Target, a DUF4298 domain-containing protein from Peptostreptococcus russellii: MKIRNEKYEEQLARVIHMEEICDRVIEALLSKEDVYKNLKILKSQIQELKAYYEGPDWLEDFDADRRELFPKDLKRGILAEDTLYNLLYDVDKVLRIKGK

Starting binder, a nanobody (VHH): QVQLQESGGGLVQPGGSLRLSCAASGSDSIPKYTGWYRQDPGKGRELVALIFKRGTTRYAGSVKGRFTISRDNAKNTVYLEMSSLKPEDTAVYYCNAEYLISPSISEDFWGQGTQVTVSS

Predicted structure:
């Protein structure tokens, strides 16, 4: 089926990219010092991740994952309900409290 | 056994509104998520709206701002409020829900579908 080649490659690349951003944000949240500073360095990437999660692309990738279209060994924890919701909630807590 | 029943489809003019219902029976639990899919003849199913057990909602770009998904836990019913309907919204709409049936096992359930026709 030729229909899925370009869309599949776009979705795969997007998930890989967003997983990398997610990992960087997690590392920043787990740092013992300067969490706020580390998150500020990632501001544009956090905004990109938030736009992904809150926009249509996340839902398309979620659906593709449900249909088992991605490689079975793909890191795709960001497509679970809780991962990005909880991550972005934790980011917002730090940035709101510390950024006053 | 969980059963999902859609209702509320019909014929409507462009710019009109419809409310679809997906009533669940056979379980007293809230599903992990409920989604509305639509299917044009000759095409695959498109996921247009999703509501998680926690209440978080997500929408496809084609319907964002026009469709609203919501849940009434007392009635075990999920709704899709559709407004500003366009001819391209014409499809059979299916609800789908994933229930946790044991601590480590979940199952997907599908309704039979309800036809929405938007015609000038």
């Amino acid at each position: 089926m030729k229909i899925r080649n370009e869309k599949y490659e776009e979705q795969l690349a997007r998930v890989i990219h967003m997983e990398e951003i997610c990992d960087r944000v997690i590392e920043a949240l787990l740092s013992k010092e300067d969490v706020y500073k580390n998150l500020k360095i990632l501001k544009s990437q956090i905004q990109e991740l938030k736009a992904y999660y809150e926009g249509p692309d996340w839902l398309e990738d979620f659906d593709a994952d449900r249909r088992e279209l991605f490689p079975k060994d793909l890191k795709r924890g960001i497509l679970a309900e809780d991962t990005l919701y909880n991550l972005l909630y934790d980011v917002d807590k730090v940035l709101r409290i510390k950024g006053k | 056994q969980v059963q999902l029943q859609e209702s509320g489809g019909g014929l409507v003019q462009p710019g009109g509104s419809l409310r679809l219902s997906c009533a669940a029976s056979g379980s007293d639990s809230i599903p992990k998520y409920t989604g509305w899919y639509r299917q044009d003849p000759g095409k695959g199913r498109e996921l247009v709206a999703l509501i998680f057990k926690r209440g978080t909602t997500r929408y496809a770009g084609s319907v964002k701002g026009r469709f609203t998904i919501s849940r009434d836990n007392a009635k075990n019913t999920v709704y899709l409020e559709m407004s500003s309907l366009k001819p391209e919204d014409t499809a059979v709409y299916y609800c789908n829900a994933e229930y946790l049936i044991s601590p480590s096992i979940s199952e997907d359930f599908w309704g039979q579908g309800t036809q929405v026709t938007v015609s000038s």

The site comprised a helical surface of the target (Y53, E54, W58, L59, F62, D63, R66, R67, Y85 and N86) and the loop residues G55, E81 and D82. In the starting model, binder L47, L50, F52 and R58 covered the hydrophobic patch formed by target W58, L59 and F62. Binder Y33, Y37, N96 and D108 made polar contacts with target R66, while binder R54 reached target D82, Y85 and N86.

All structures and changes in binding were predicted computationally, and none was confirmed by measurement. Residues are numbered sequentially along each chain, without an antibody numbering scheme. Every replacement was in the binder and was made on the best design so far.

The first design, R54M/N96D, was predicted to hold the target more loosely than the starting binder. In CDR2, R54 had formed a salt bridge with target D82 and a hydrogen bond with N86. Methionine made neither, although it lay against target E81, D82 and Y85. In CDR3, aspartate turned the hydrogen bond from position 96 to target R66 into a salt bridge. The polar losses may have outweighed this gain, but the replacements were not tested separately.

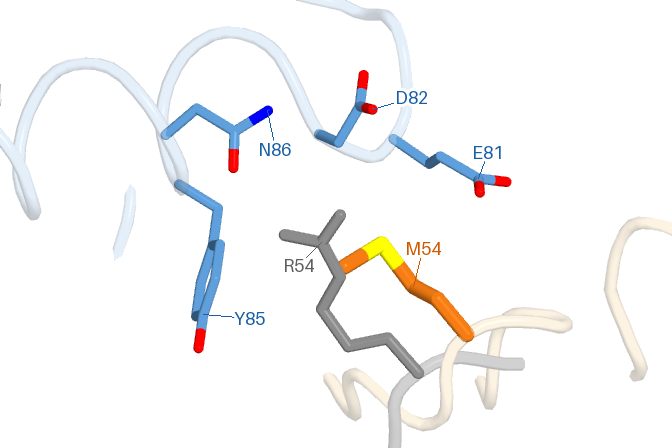
R54M beside target E81, D82, Y85 and N86, with the old side chain in gray, the new one in orange and target residues in blue. Here and below, any dashes link polar atoms that lie close in one sampled model; the description keeps to bonds found in a majority of the models.

Against the starting binder, L50F/F52L/N96L/D108G was predicted to lose heavily on binding. No reliable complex was obtained, so its contacts could not be read. The replacements reshaped the CDR2 surface facing target W58, L59 and F62 and removed polar partners of target R66. Either change could have contributed.

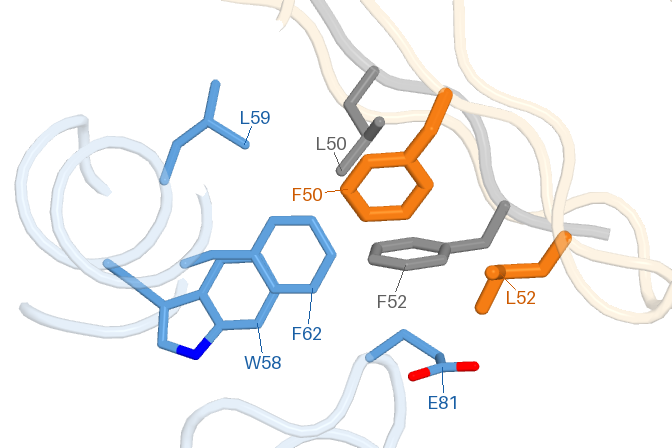
L50F and F52L with target W58, L59, F62 and E81.

F52L alone gave a predicted improvement and became the best design so far. Phenylalanine had touched target W58, F62 and E81, whereas leucine touched only E81. Binder L50 now reached target W58 and binder K32 formed a salt bridge with target E81, although hydrogen bonds from binder R58 and K64 to target Y53 and E54 were lost. The smaller side chain may have let its neighbours settle closer to the target.

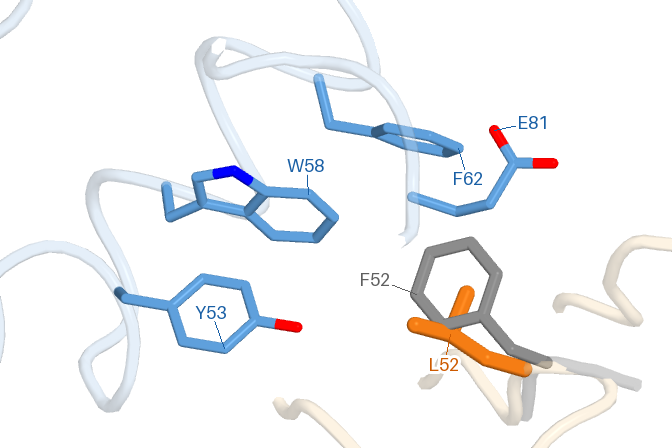
F52L with target Y53, W58, F62 and E81.

The predicted effect of L52H, judged against the best design so far, was a large reduction in binding. The contact between leucine and target E81 gave way to a model too uncertain to interpret. A rigid, polar ring may have fitted this space less well than a branched aliphatic side chain.

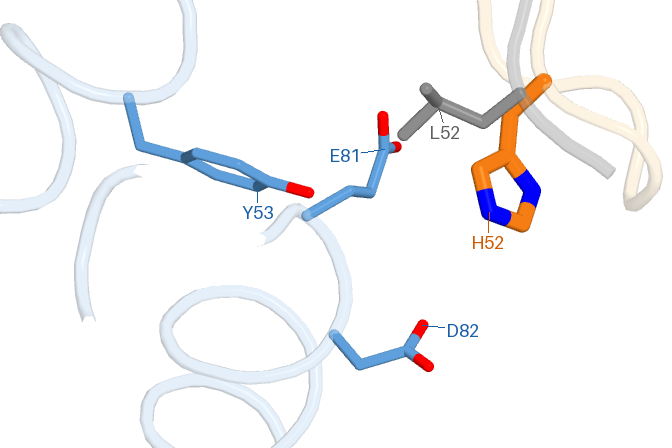
L52H with target Y53, E81 and D82.

With R58W, the modelled hold on the target was much looser. This CDR2 arginine had stretched across target Y53, E54, W58 and L59 and donated a hydrogen bond to the Y53 backbone. The tryptophan variant could not be placed reliably, perhaps because an indole ring lacks the flexibility and reach that allow arginine to do both.

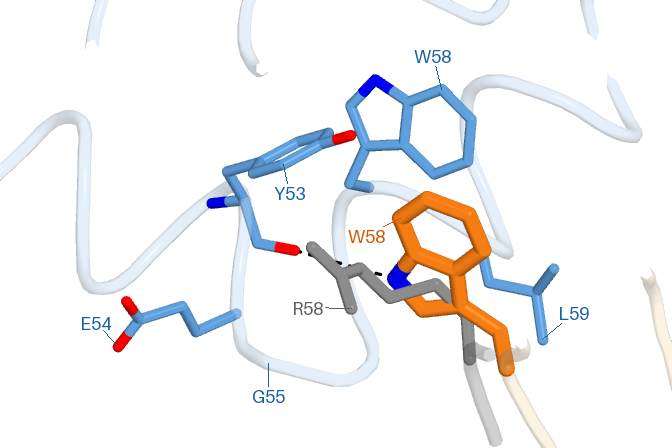
R58W with target Y53, E54, G55, W58 and L59.

R58Y was likewise expected to lose by a wide margin, and its position on the target was also unresolved. Tyrosine can donate a hydrogen bond, but only from the end of a rigid ring. The two aromatic replacements suggested that hydrophobic bulk could not substitute for arginine here, despite the nearby target W58 and L59.

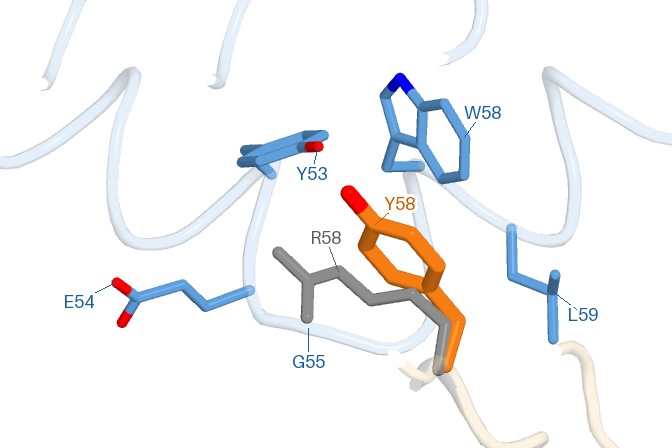
R58Y, laid onto the earlier design's pose, with target Y53, E54, G55, W58 and L59.

T56P/L100E improved predicted binding, and both replacements were carried forward. In CDR2, T56 had only grazed target Y53 and Y85, whereas proline rested against Y85. Binder K32 also gained close contact with target E81. Position 100, in CDR3, made no persistent contact before or after. Proline sits well against aromatic rings and restricts the backbone, which could explain the gain, although its contribution was not isolated.

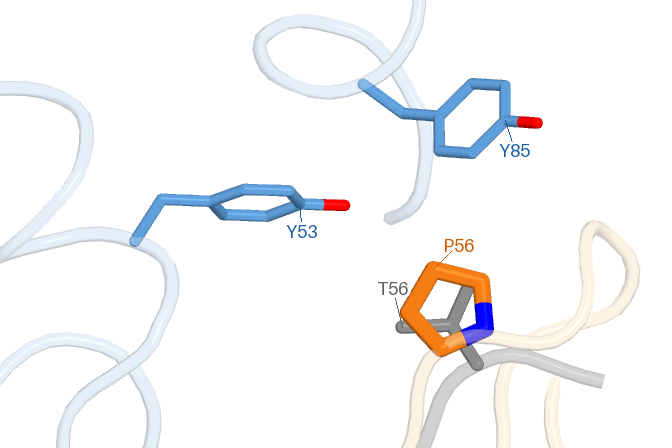
T56P with target Y53 and Y85.

The computed effect of L52F, which restored the original residue, was a large reduction in binding. Leucine in this background touched target W58 and E81, and phenylalanine touched the same residues, so the contacts did not explain the loss. The result nevertheless agreed with the earlier preference for leucine.

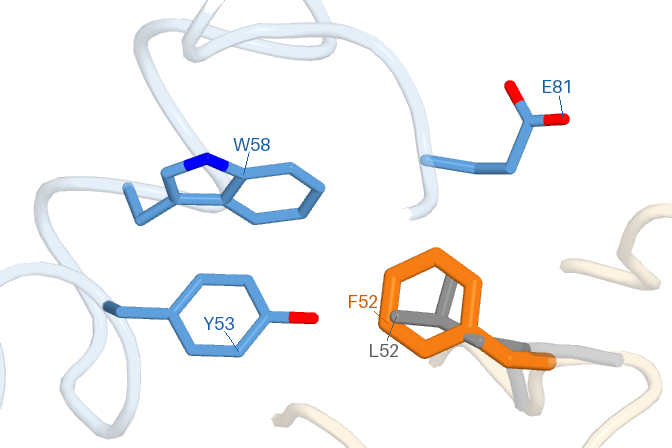
L52F with target Y53, W58 and E81.

K32E/P56R/R58M/D108E gave a much looser predicted hold, with no dependable binding mode. It put a negative charge where binder K32 had met target E81, removed the proline beside target Y85 and eliminated the side-chain donor to the target Y53 backbone. It also lengthened the acidic partner of target R66. The loss could not be assigned among these changes.

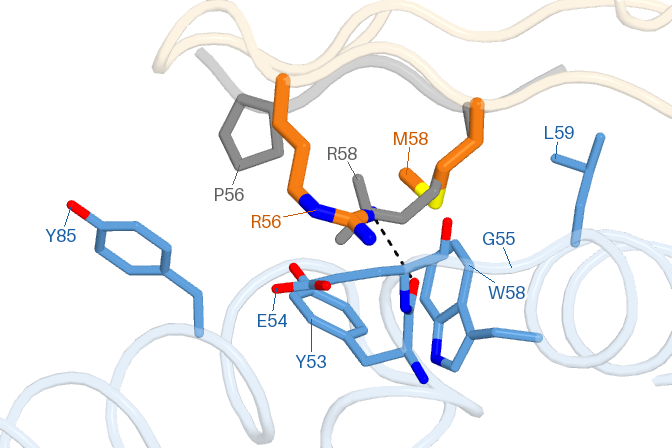
R58M and P56R with target Y53, E54, G55, W58, L59 and Y85.

Against the best design so far, K32R/L50I/R54S/D108Q was predicted to lose badly. Arginine at 32 added a salt bridge with target E81, and isoleucine at 50 preserved contact with target W58, L59 and F62. However, serine at 54 kept only the contact with target Y85, dropping the hydrogen bond to N86, and glutamine at 108 scarcely reached target R66. The lost polar interactions were the most apparent explanation.

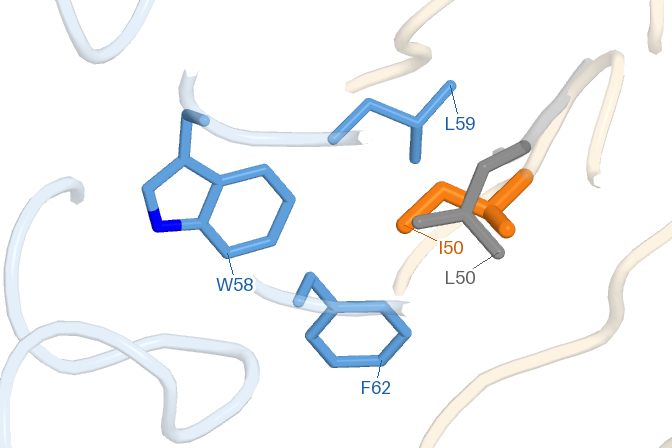
L50I with target W58, L59 and F62.

Y33A/L52F/R54F/P56R was a large regression in predicted binding and yielded no trustworthy complex. It removed the CDR1 ring that lay against target F62 and R66, the donor to target N86 and the proline beside target Y85. It also included L52F, which had been unfavorable alone, so little could be concluded about the other replacements.

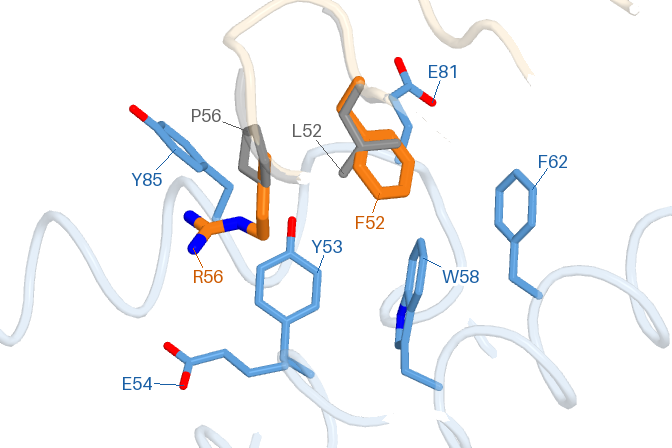
L52F and P56R, laid onto the earlier design's pose, with target Y53, E54, W58, F62, E81 and Y85.

The effect of K32F/P56G/R58K/E98P on modelled binding was a large reduction. Phenylalanine at 32 still touched target E81, and lysine at 58 kept the hydrogen bond to the target Y53 backbone while losing contact with E54. Glycine at 56 no longer engaged target Y85, and proline at 98 abolished a salt bridge that E98 had made with target R66. Glycine and proline may also have altered the binder's backbone, but no single cause was established.

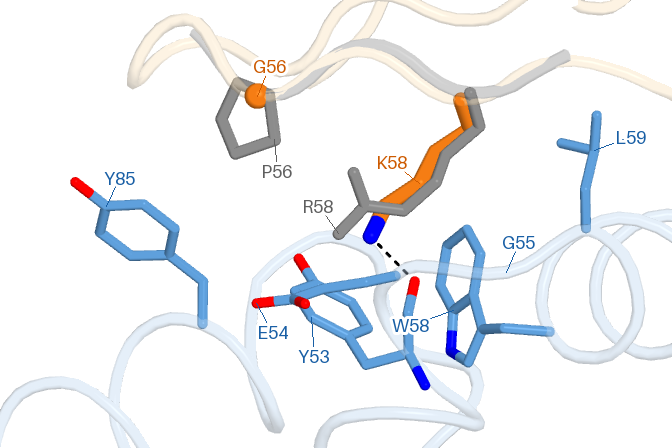
R58K and P56G with target Y53, E54, G55, W58, L59 and Y85.

With Y33I, the predicted hold was much looser. Tyrosine had lain against target F62 and R66 and formed a hydrogen bond with R66. Isoleucine touched target F62 and E81 but lost R66 entirely. A flat aromatic ring can bridge a phenyl group and an arginine side chain, and the shorter, branched residue apparently could not.

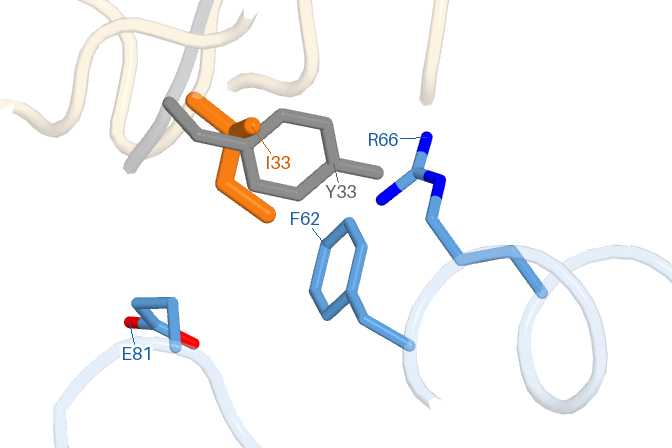
Y33I with target F62, R66 and E81.

K32Q/L50V was expected to fall far behind the best design so far. Glutamine at 32 formed a hydrogen bond with target E81 but lacked the complementary charge of lysine. Leucine at 50 had spanned target W58, L59 and F62, whereas valine reached only L59. Incomplete coverage of the hydrophobic patch was a plausible cause, although the lost charge may also have mattered.

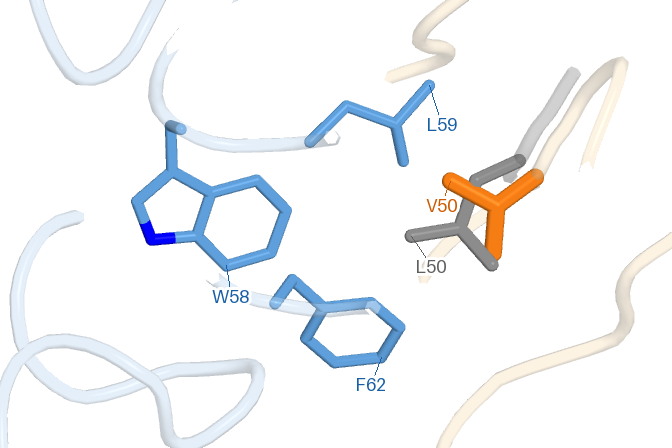
L50V with target W58, L59 and F62.

Y33F/R54K/E98R/S104G was a predicted improvement and became the best design so far. Phenylalanine at 33 lost the hydrogen bond to target R66 but stayed against F62 and R66 and also touched E81. Lysine at 54 preserved the contacts with target Y85 and N86, and position 104 had no lasting contact in either form. E98R exchanged a salt bridge with target R66 for a nearby positive charge, which would ordinarily be unfavorable. The contacts thus did not readily explain the gain, and no one replacement could be credited. Taken with Y33I, the result suggested that the ring at 33 mattered more than its hydroxyl.

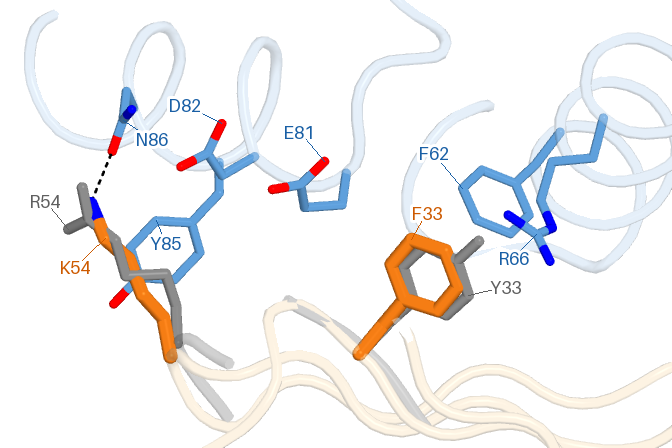
Y33F and R54K with target F62, R66, E81, D82, Y85 and N86.

The effect of K54P/D108E was a reduction in predicted binding. Proline at 54 still touched target Y85 but could not donate a hydrogen bond to N86, and binder L52 lost contact with target E81. Glutamate at 108 retained the salt bridge with target R66. The visible losses were therefore in CDR2, although a cost from the longer acidic side chain was not excluded.

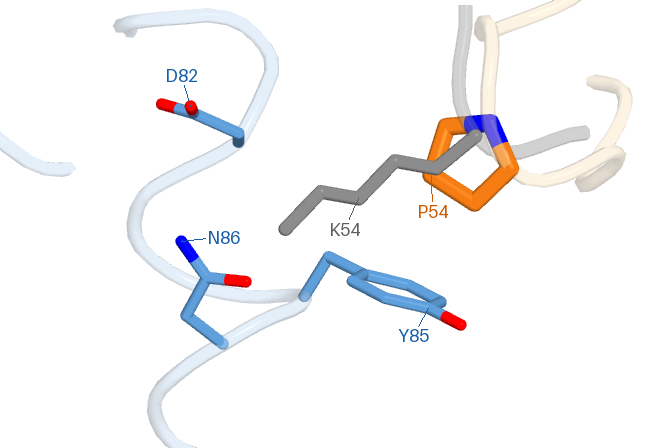
K54P with target D82, Y85 and N86.

D108Q alone gave a much looser hold in the prediction. The salt bridge with target R66 became a neutral hydrogen bond, suggesting that the charge itself was important. It may have been especially so in this background, where binder R98 placed another positive charge close to target R66.

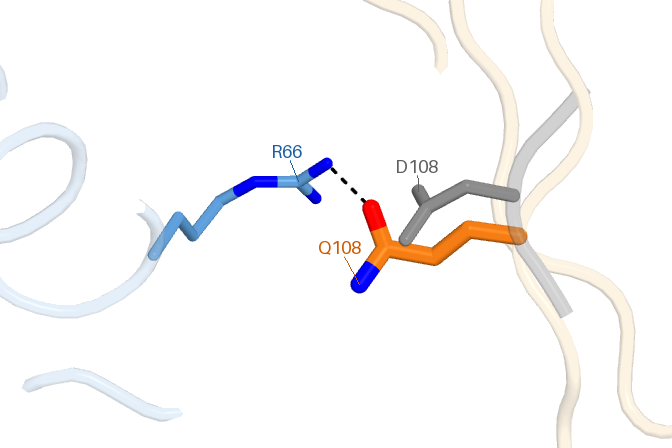
D108Q with target R66.

L52S was predicted to tie with the best design so far and was not retained. Serine made only marginal contact with target E81, and binder K32 lost its salt bridge to that residue. Binder R58 still formed a hydrogen bond with target Y53, though no longer with its backbone. The tolerance of serine suggested that avoiding bulk at 52 mattered more than the contact made by leucine.

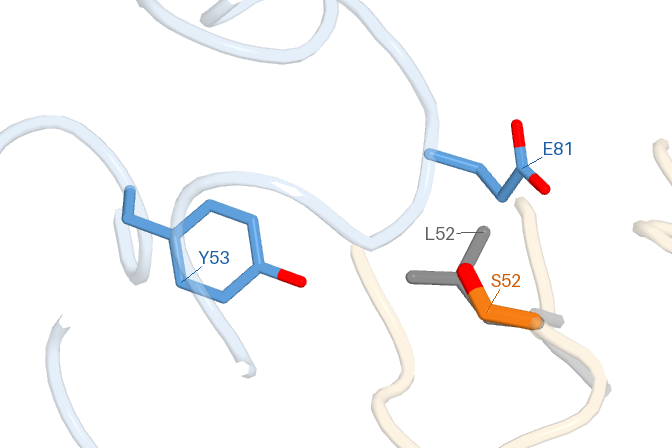
L52S with target Y53 and E81.

L52R was a large regression in computed binding. Where leucine had touched only target E81, arginine lay against Y53, W58 and E81 and formed hydrogen bonds with Y53 and the E81 backbone. Binder K54, however, lost its hydrogen bond to target N86. The long, charged side chain may have crowded CDR2 or been costly to bury, offsetting its additional contacts.

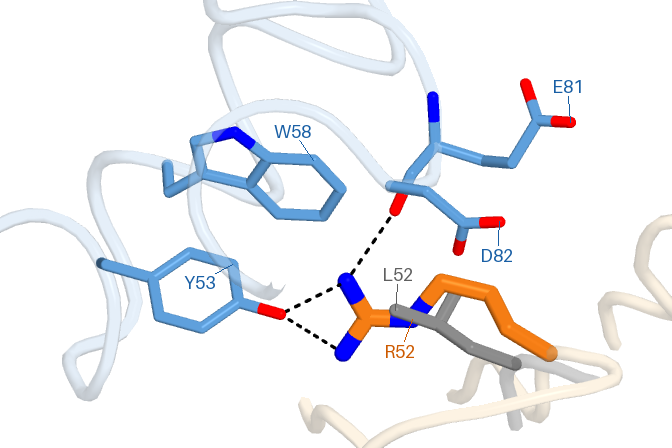
L52R with target Y53, W58, E81 and D82.

The best design overall carried Y33F/F52L/R54K/T56P/E98R/L100E/S104G. It was predicted to bind far better than the starting nanobody, and its interface was modelled with confidence.

Final binder: QVQLQESGGGLVQPGGSLRLSCAASGSDSIPKFTGWYRQDPGKGRELVALILKKGPTRYAGSVKGRFTISRDNAKNTVYLEMSSLKPEDTAVYYCNARYEISPGISEDFWGQGTQVTVSS

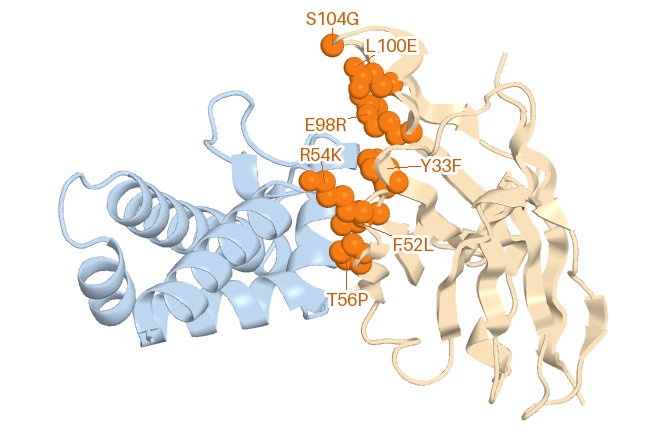
The whole final complex, with the target in pale blue, the binder in pale orange and side chains that differ from the start as orange spheres.

The predictions favored a binder that covered the hydrophobic patch of the target while supplying polar partners around it. The clearest preferences came from single replacements. Binder position 58 favored arginine over aromatic residues, lying across target Y53, E54, W58 and L59 and bonding to the Y53 backbone. Position 33 favored an aromatic ring against target F62 and R66, and position 108 a negative charge paired with R66. Position 52 accepted leucine or serine, whereas phenylalanine, histidine and arginine were unfavorable.

Combined replacements gave less certain support for leucine at binder position 50 over target W58, L59 and F62, and for lysine at 32 beside target E81. They also pointed to lysine or arginine at 54, reaching target Y85 and N86, and to proline at 56 against Y85. Binder L47, R45 and N96 completed the interface, meeting the hydrophobic patch, target R67 and target R66, respectively, but were not varied individually. R98, E100 and G104 were carried along without separate evidence of benefit. On these predictions, the changes to avoid were bulk at 52, rings at 58, loss of the ring at 33 and neutralization of 108, even where the new side chain made fresh contacts.